The target was an HTH arsR-type domain-containing protein from Verrucomicrobiales, possibly one domain of a longer chain: MPADTVYAALGEPTRRRILQILSDGQPRTAGVLAGMVSKRLDATLKHLVGLRKAALVITADNTVDGRRQLYLLNPVIPVKPSAAGGRELDFGYCLMRC
The starting binder was a minibinder of 81 residues: SNLSDAEYIALVIAIIKKIIEELKKIHEAKKAANGGGDEEEEEDEDDIEFLELHADDIDSPDDAKSALKHARAIHKKFLKQ

Folding the sequences together gives this model.
Amino acid sequence: MPADTVYAALGEPTRRRILQILSDGQPRTAGVLAGMVSKRLDATLKHLVGLRKAALVITADNTVDGRRQLYLLNPVIPVKPSAAGGRELDFGYCLMRC
Amino acid sequence: SNLSDAEYIALVIAIIKKIIEELKKIHEAKKAANGGGDEEEEEDEDDIEFLELHADDIDSPDDAKSALKHARAIHKKFLKQ
């Protein structure tokens, strides 16, 4: 992952919150994520496009709803338990604690 | 007899899909003329992706109105380029 692209994404608080939510490995729709970050659907989708371009998030087929995409943390990002009981995402250049 | 929310949403999705088809034609014509790979081409691709994802996630009349507004704005942008 290009360092500048990752730093730009991590500089935005809503994008960090989306990554924290997705760090549990559970796939979610944009509508669910929008509710969880208290943002409008259109704003959330713009964040998700940015995160996908940064290779931080991927999409998957939704077998329950063939129309809506599911969003996941990119599995190439290592996630490990934190000593404080949360999770740590390892972007190579920096760590993000959830 | 007004349209139901579901009928309104379905109508808006159909309109947006027609707009997206037109944007793809404009985009492909620009690619053929310019040889591809510039910043405008990447921005056009992002705009099209956003509209597709938005239309797929419409769950209310308010979502439909927002998605249509974005599609119209992006269509105007493509026509001016």

Proteins of the ArsR family are typically transcriptional regulators that bind DNA through a helix-turn-helix fold. The site used here combined a helical face with a neighboring loop. Asp42, Leu45, Lys46, Val49, Arg52 and Lys53 of the target supplied the helical part, a mixture of greasy and mostly positively charged side chains. Arg67, Arg68 and Gln69 supplied the loop, while Ala30, Gly31 and Leu41, also helical, lay within reach of the same region.

The binder met this surface mainly with its second helix, the loop after it, and a few residues of its third helix. In the starting model, binder Asp46 and Glu49 formed salt bridges with target Lys53 and Arg52. Binder Phe50 lay against Asp42, Leu45 and Lys46, Leu53 against Gln69, and His54 against Leu41, Asp42 and Leu45. At the end of the helix, Asp56 contacted Arg67, and in the loop Asp59 formed a salt bridge with Arg68. Binder Ser66 and His70, in the third helix, hydrogen-bonded to Asp42.

The structures were modelled, and every verdict on binding is likewise a computed judgment, drawn from how well a structure prediction model rated the interface; nothing was measured. Whether any of these designs really binds is unknown. Each candidate below was compared with the incumbent, the best design up to that point.

The first candidate carried D56L and I58K. Asp56, at the end of the binder's second helix, made a backbone hydrogen bond to target Arg67 and also lay against it. Ile58, in the following loop, made another backbone hydrogen bond to Arg67. Predicted binding was greatly reduced, and the starting design remained the incumbent. The model no longer placed the binder dependably, so no new contacts could be read. One plausible factor is that both changes were poorly suited to a positively charged neighbor: one removed a negative charge and the other added a positive one. The pair does not show which mattered more.

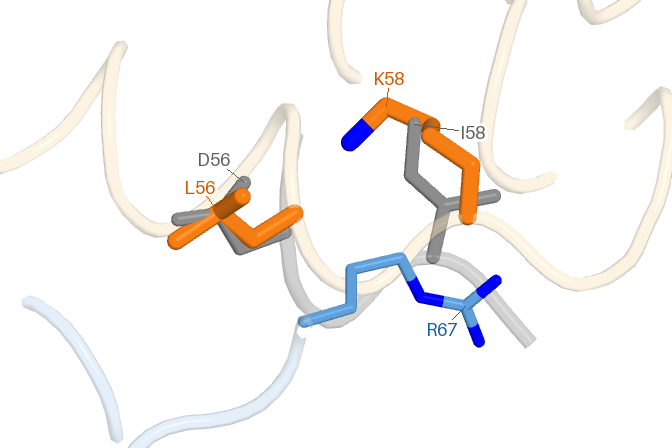
Close-up of D56L and I58K near target Arg67, with the old side chains in gray, the new ones in orange and the target's residues in blue. Each close-up shows one of several predicted models, with close polar atoms joined by dashes; the text goes by what most predictions agree on, which may be fewer bonds.

The next candidate combined E49K and A55W, both in the second helix. Glu49 packed against target Arg52 and formed a salt bridge with it, whereas the small Ala55 sat only loosely near Arg67. The combination was computed to be strongly unfavorable, and the incumbent stood. Again the predicted placement was too uncertain to yield contacts. Reversing the charge at position 49 would set lysine against arginine, a likely source of repulsion, but the bulky tryptophan arrived at the same time and its share cannot be separated.

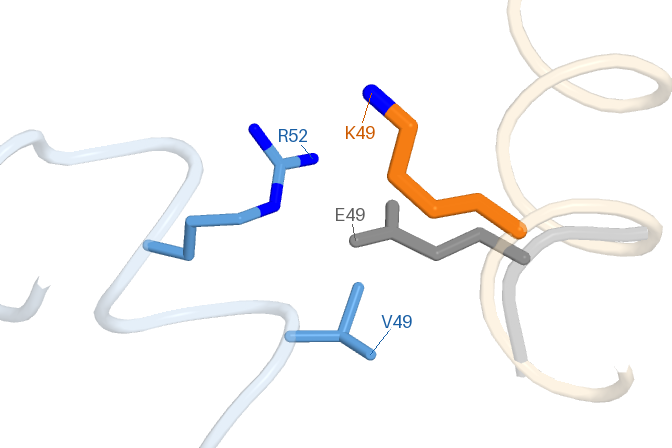
Close-up of E49K near target Val49 and Arg52, with the variant laid onto the earlier design's pose.

A single substitution followed in the loop: D57N. Asp57 packed against target Leu41 and Arg68. Computed binding went up, and Asn57 was carried forward in a new incumbent. Yet the contacts became fewer, not more numerous. Asn57 kept Leu41 but lost Arg68, and binder His54 no longer packed against Leu41. The listed contacts therefore do not explain the gain.

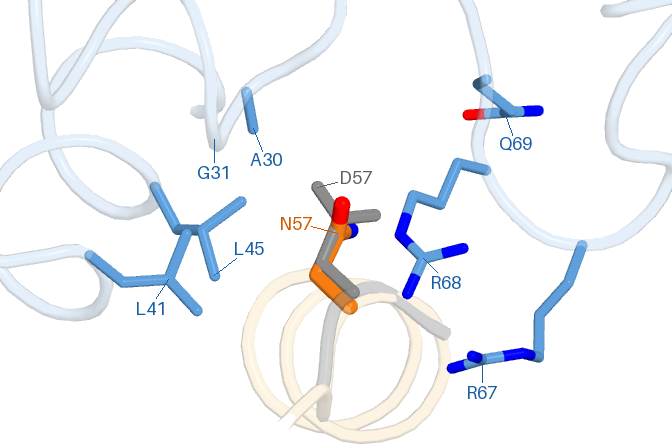
Close-up of D57N with target Ala30, Gly31, Leu41, Leu45, Arg67, Arg68 and Gln69.

The following candidate returned position 57 to aspartate through N57D and added S66P in the third helix. Asn57 packed against target Leu41, while Ser66 lay near Arg40 and Asp42 without a substantial contact. Predicted binding was reduced, so Asn57 and Ser66 were kept. Asp57 recovered its packing on Arg68, His54 recovered Leu41, and Pro66 stayed as loosely placed as the serine had been. The restored contacts did not bring a better result. Proline often disturbs a helix, which may have contributed, but the reversal at position 57 is an equally possible cause.

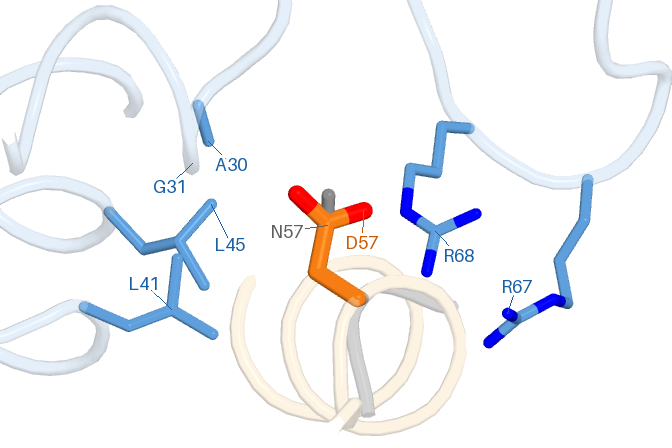
Close-up of N57D with target Ala30, Gly31, Leu41, Leu45, Arg67 and Arg68.

Threonine was then placed at two positions together, D46T and N57T. In the incumbent, Asp46 packed against target Val49 and Lys53 and formed a salt bridge with Lys53; Asn57 packed against Leu41. Computed binding went down sharply, and neither substitution was retained. The contacts of the new residues could not be read with any assurance. Threonine has no charge with which to replace the Asp46 salt bridge, a likely part of the loss, though the change at position 57 may also have counted.

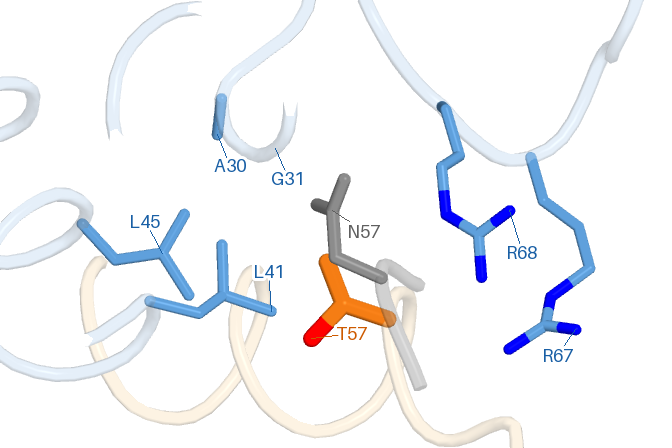
Close-up of N57T with target Ala30, Gly31, Leu41, Leu45, Arg67 and Arg68.

Another candidate altered two adjacent residues, D56N and N57Y. Asp56 made a backbone hydrogen bond to target Arg67, and Asn57 packed against Leu41. Predicted binding was improved, and both substitutions entered the incumbent. The backbone of Asn56 now hydrogen-bonded to Arg67 and Arg68, while its side chain hydrogen-bonded to the backbone of Arg67 and packed against that residue. The side chain of Tyr57 hydrogen-bonded to the backbone of Ala30 and packed against Ala30, Leu41, Leu45 and Arg68. Nearby, binder Leu53 gained packing on Leu45, while His54 lost its packing on Asp42. The large aromatic ring probably helped by covering more of the mixed surface, but the two substitutions arrived together and share the credit.

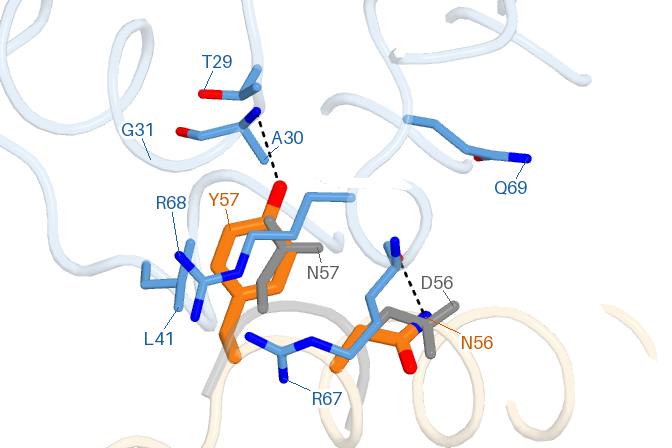
Close-up of N57Y and D56N with target Thr29, Ala30, Gly31, Leu41, Arg67, Arg68 and Gln69.

The pair E45L and D59T came next. Glu45, in the second helix, lay loosely near target Lys53, and Asp59, in the loop, held a salt bridge with Arg68. The pair was computed to be markedly unfavorable, and the incumbent was unchanged. Leu45 had no lasting contact with the target, and Thr59 kept only a loose approach to Arg68. Binder Asn56 gained a hydrogen bond to Arg67, but this did not offset the decline. The lost negative charge at position 59 is a reasonable suspect, although position 45 lost one as well.

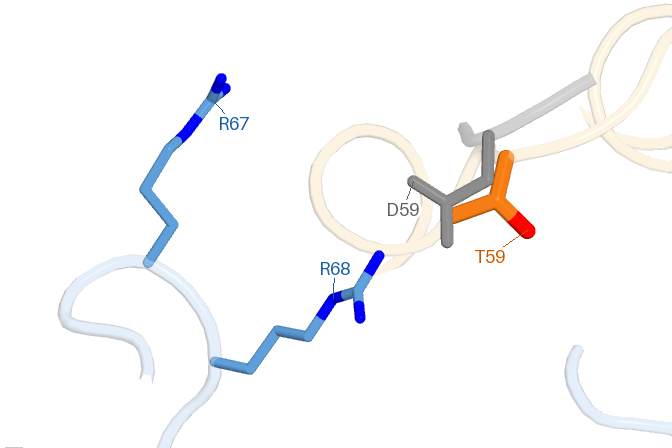
Close-up of D59T with target Arg67 and Arg68.

In the following candidate, L53D was the only substitution. Leu53, in the second helix, packed against target Leu45. Predicted binding fell steeply, and Leu53 was kept. The model gave no dependable placement from which to describe the new aspartate's contacts. The probable reason is polarity: a charged carboxylate is a poor partner for a leucine side chain.

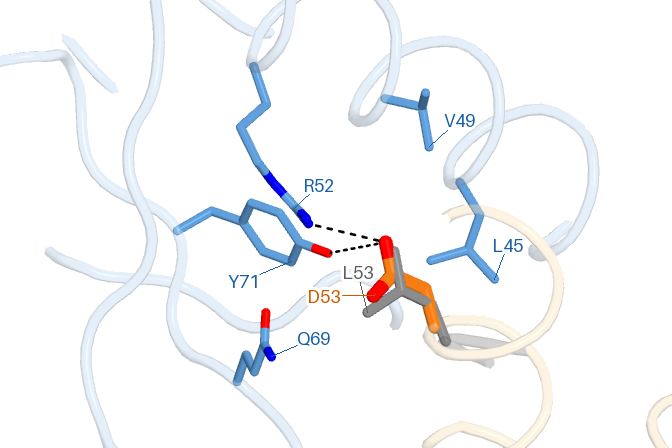
Close-up of L53D with target Leu45, Val49, Arg52, Gln69 and Tyr71.

Position 59 was then changed alone, by D59G. In the incumbent, Asp59 formed a salt bridge with target Arg68. Computed binding went down, though less severely than with D59T and E45L together, and Asp59 stayed. Gly59 made no lasting contact with the target. Binder Glu45 picked up a salt bridge with Lys53, but that did not make up the difference. Because glycine was the sole substitution, the result ties the loss to position 59, most likely to the missing charge opposite Arg68.

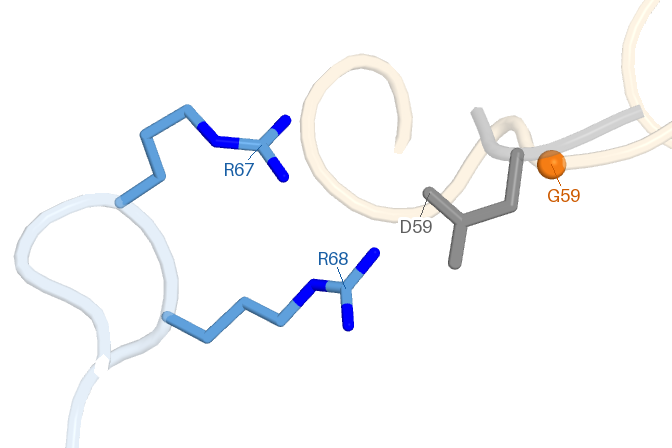
Close-up of D59G with target Arg67 and Arg68.

A further candidate joined E42Q in the second helix to S66A in the third. Glu42 lay only loosely near target Lys53, and Ser66 had no lasting contact with the target in the incumbent. The pair was computed to be favorable, and both substitutions were carried forward. Gln42 remained loosely placed near Lys53, Ala66 still made no lasting contact, and binder Tyr57 lost its packing on Leu45. Nothing in these contacts accounts for the improvement, and the pair leaves open which substitution was responsible.

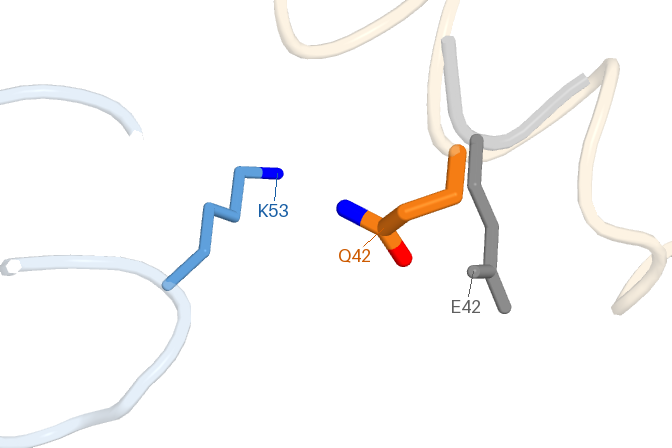
Close-up of E42Q near target Lys53.

H54L was tested on that new incumbent. His54, in the second helix, packed against target Leu45. Predicted binding was reduced, and the histidine remained. Leu54 packed against both Asp42 and Leu45, so the count of neighbors did not foretell the outcome. A possible reason is that leucine offers no polar group to the charged Asp42 beside it, but the contacts alone do not settle the matter.

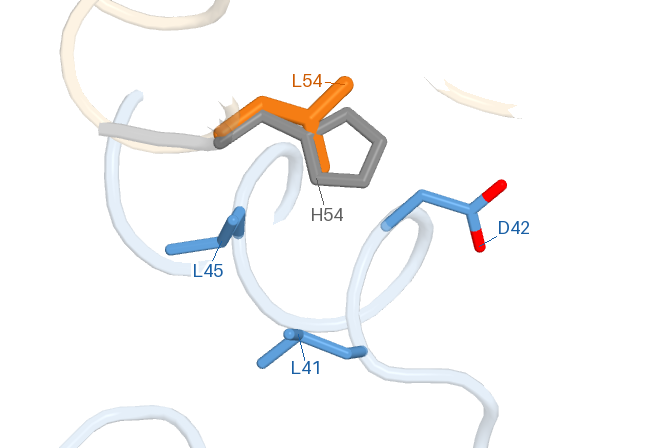
Close-up of H54L with target Leu41, Asp42 and Leu45.

The next pair was E45Q and D59Y. In the incumbent, Glu45 formed a salt bridge with target Lys53, and Asp59 formed one with Arg68. Computed binding dropped by a large margin, and both acids were kept. Gln45 had no lasting contact with the target. Tyr59 hydrogen-bonded to Arg68 and packed against it, yet this did not rescue the candidate. The loss of two negative charges facing positive residues probably weighed more than the added aromatic contact, though the two positions cannot be judged separately here.

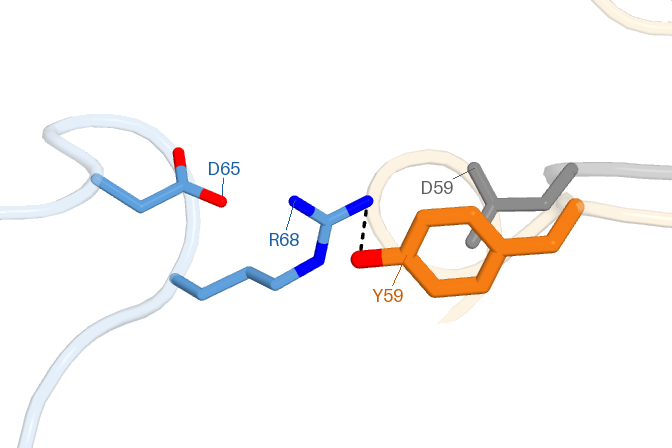
Close-up of D59Y with target Asp65 and Arg68.

F50E replaced an aromatic residue in the middle of the second helix. Phe50 packed against target Asp42, Leu45 and Lys46. The substitution was computed to be favorable, and Glu50 joined the incumbent. It formed a salt bridge with Lys46 and packed against Lys46 and Val49. Binder Asp47 also gained a salt bridge with Lys46, and His54 gained packing on Leu41 and Asp42, while His70 lost its hydrogen bond to Asp42. The likeliest reason is charge: glutamate can pair with Lys46 in a way that phenylalanine cannot.

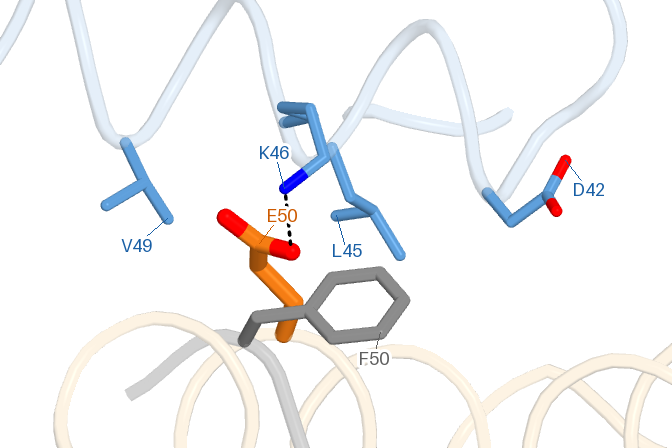
Close-up of F50E with target Asp42, Leu45, Lys46 and Val49.

Two neighboring acids were then neutralized together by E49Q and E50L. Glu49 formed a salt bridge with target Arg52 and packed against Val49; Glu50 formed a salt bridge with Lys46 and packed against Lys46 and Val49. Predicted binding was much reduced, and both glutamates were retained. Gln49 lay only loosely near Val49 and Arg52. Leu50 packed against Leu45 and Lys46 but could form no salt bridge. Elsewhere, binder Asp46 lost its packing on Val49, and Asp47 lost its salt bridge with Lys46. Lost charge pairing fits the result, without dividing the blame between the two positions.

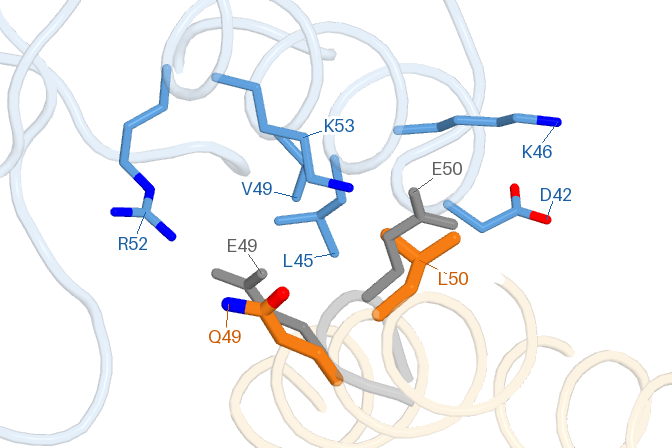
Close-up of E50L and E49Q with target Asp42, Leu45, Lys46, Val49, Arg52 and Lys53.

L53D was also tried in the new context that included Glu50. Leu53 again packed against target Leu45. The substitution was computed to be strongly unfavorable, as it had been before, and the incumbent held. This time the contacts could be described: Asp53 still packed against Leu45, while binder Glu49 lost its packing on Val49. Proximity was therefore not enough. The mismatch between a charged side chain and a greasy neighbor remains the simplest explanation.

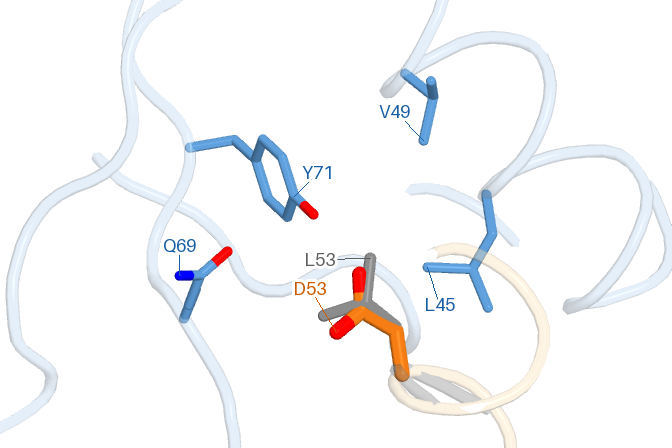
Close-up of L53D with target Leu45, Val49, Gln69 and Tyr71.

Another candidate paired L53D with Y57N. Leu53 packed against target Leu45. The side chain of Tyr57 hydrogen-bonded to the backbone of Ala30 and packed against Ala30, Gly31, Leu41 and Arg68. Computed binding went far down, and neither substitution was adopted. The predicted placement was too unsure to show what the new residues touched. Losing a greasy side chain and an aromatic one together is consistent with the decline, but this pair does not apportion it.

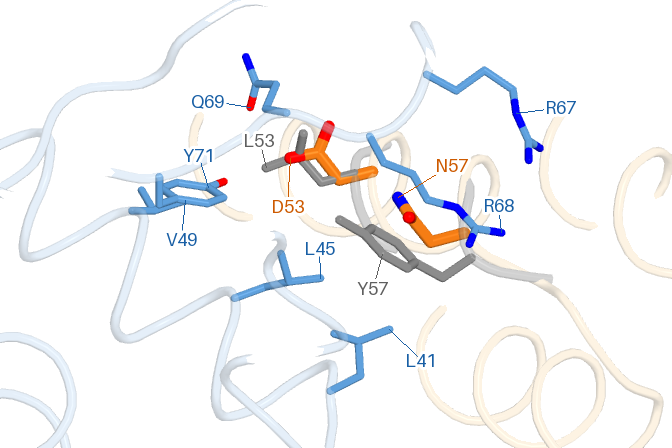
Close-up of Y57N and L53D with target Leu41, Leu45, Val49, Arg67, Arg68, Gln69 and Tyr71, with the variant laid onto the earlier design's pose.

N56Q made a modest change in size at the end of the second helix. The side chain of Asn56 hydrogen-bonded to the backbone of target Arg67 and packed against that residue, while its backbone hydrogen-bonded to Arg68. Predicted binding was greatly reduced, and Asn56 stayed. Gln56 kept the backbone hydrogen bond to Arg68 but lost both contacts with Arg67. Glutamine carries the same amide group on a longer side chain, so the extra length was probably poorly accommodated here.

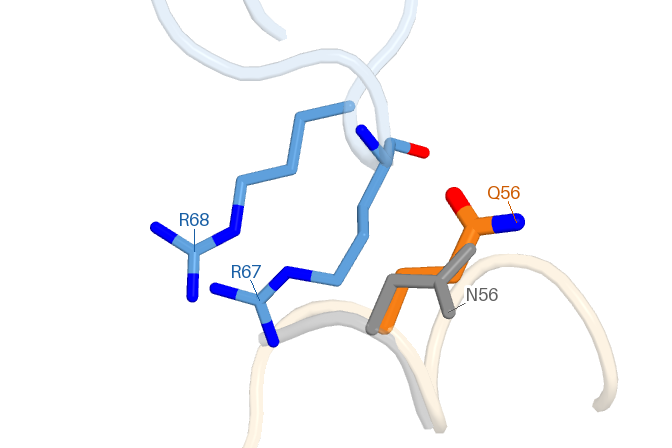
Close-up of N56Q with target Arg67 and Arg68.

Y57N was next examined by itself. Tyr57 held the same contacts as before, with its side-chain hydrogen bond to the backbone of target Ala30 and its packing on Ala30, Gly31, Leu41 and Arg68. The substitution was computed to be strongly unfavorable, and Tyr57 was kept. No reliable contacts could be assigned to Asn57. The smaller side chain lacks the aromatic surface of tyrosine, which likely accounts for much of the loss.

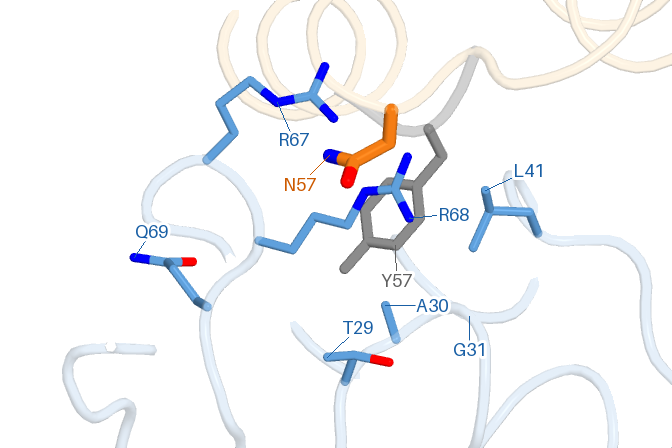
Close-up of Y57N with target Thr29, Ala30, Gly31, Leu41, Arg67, Arg68 and Gln69, with the variant laid onto the earlier design's pose.

A candidate with D5P and Y57N changed the first helix and the loop together. Asp5 had no lasting contact with the target, whereas Tyr57 made the contacts just described. Predicted binding was again much reduced, and the incumbent was unchanged. The placement was too uncertain for the new contacts to be read. The loss of tyrosine would be enough to explain the direction of the result, since Y57N alone had a similar effect; what D5P added is unclear.

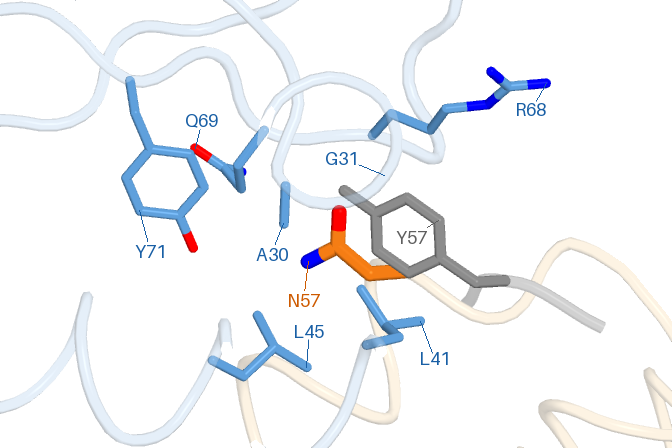
Close-up of Y57N with target Ala30, Gly31, Leu41, Leu45, Arg68, Gln69 and Tyr71.

The best design overall was the one established by F50E. Relative to the start it carried E42Q, F50E, D56N, D57Y and S66A, and its predicted binding was far better: SNLSDAEYIALVIAIIKKIIEELKKIHEAKKAANGGGDEEEQEDEDDIEELELHANYIDSPDDAKAALKHARAIHKKFLKQ

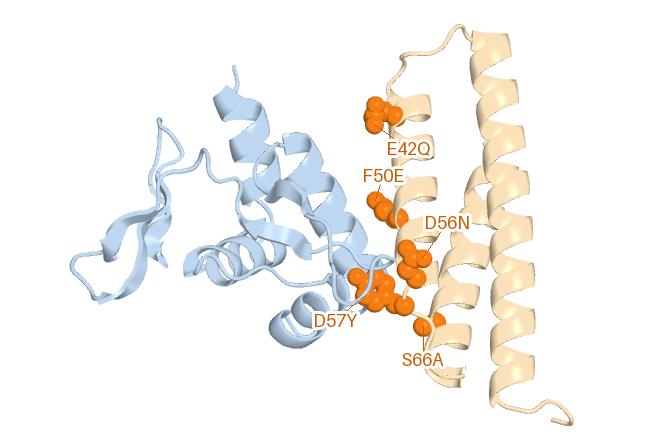
The whole final complex, with the target in pale blue, the binder in pale orange and the side chains that differ from the start shown as orange spheres.

Taken together, the predictions favored a binder whose second helix presents acids to the target's positive residues. Glu50 had the clearest support, since replacing phenylalanine with it helped and brought a salt bridge with target Lys46. Asp46 and Glu49 faced Lys53 and Arg52, and candidates that altered them did poorly, but always alongside another substitution, so the case for each is suggestive. The same caution applies to Glu45 near Lys53. In the loop, Asp59 opposite Arg68 was better supported: glycine alone weakened the prediction, and the pairs that placed threonine or tyrosine there fared worse still.

Charge was not wanted everywhere. Position 53 called for a greasy side chain against target Leu45, and aspartate failed there both times it was tried alone. Position 54 favored histidine over leucine, for reasons that remain uncertain. Position 56 favored asparagine over the longer glutamine, in keeping with its contacts to Arg67. At position 57, asparagine improved on aspartate in the starting context, but once tyrosine was in place, going back to asparagine was costly. A large aromatic residue that reaches Ala30, Gly31, Leu41 and Arg68 was therefore the favored choice. The predictions advise against removing acids that face Lys46 or Arg68, burying a charge against Leu45, or shrinking the side chain at position 57. They also caution against judging a substitution by its number of contacts, because some gains came with fewer and some losses with more.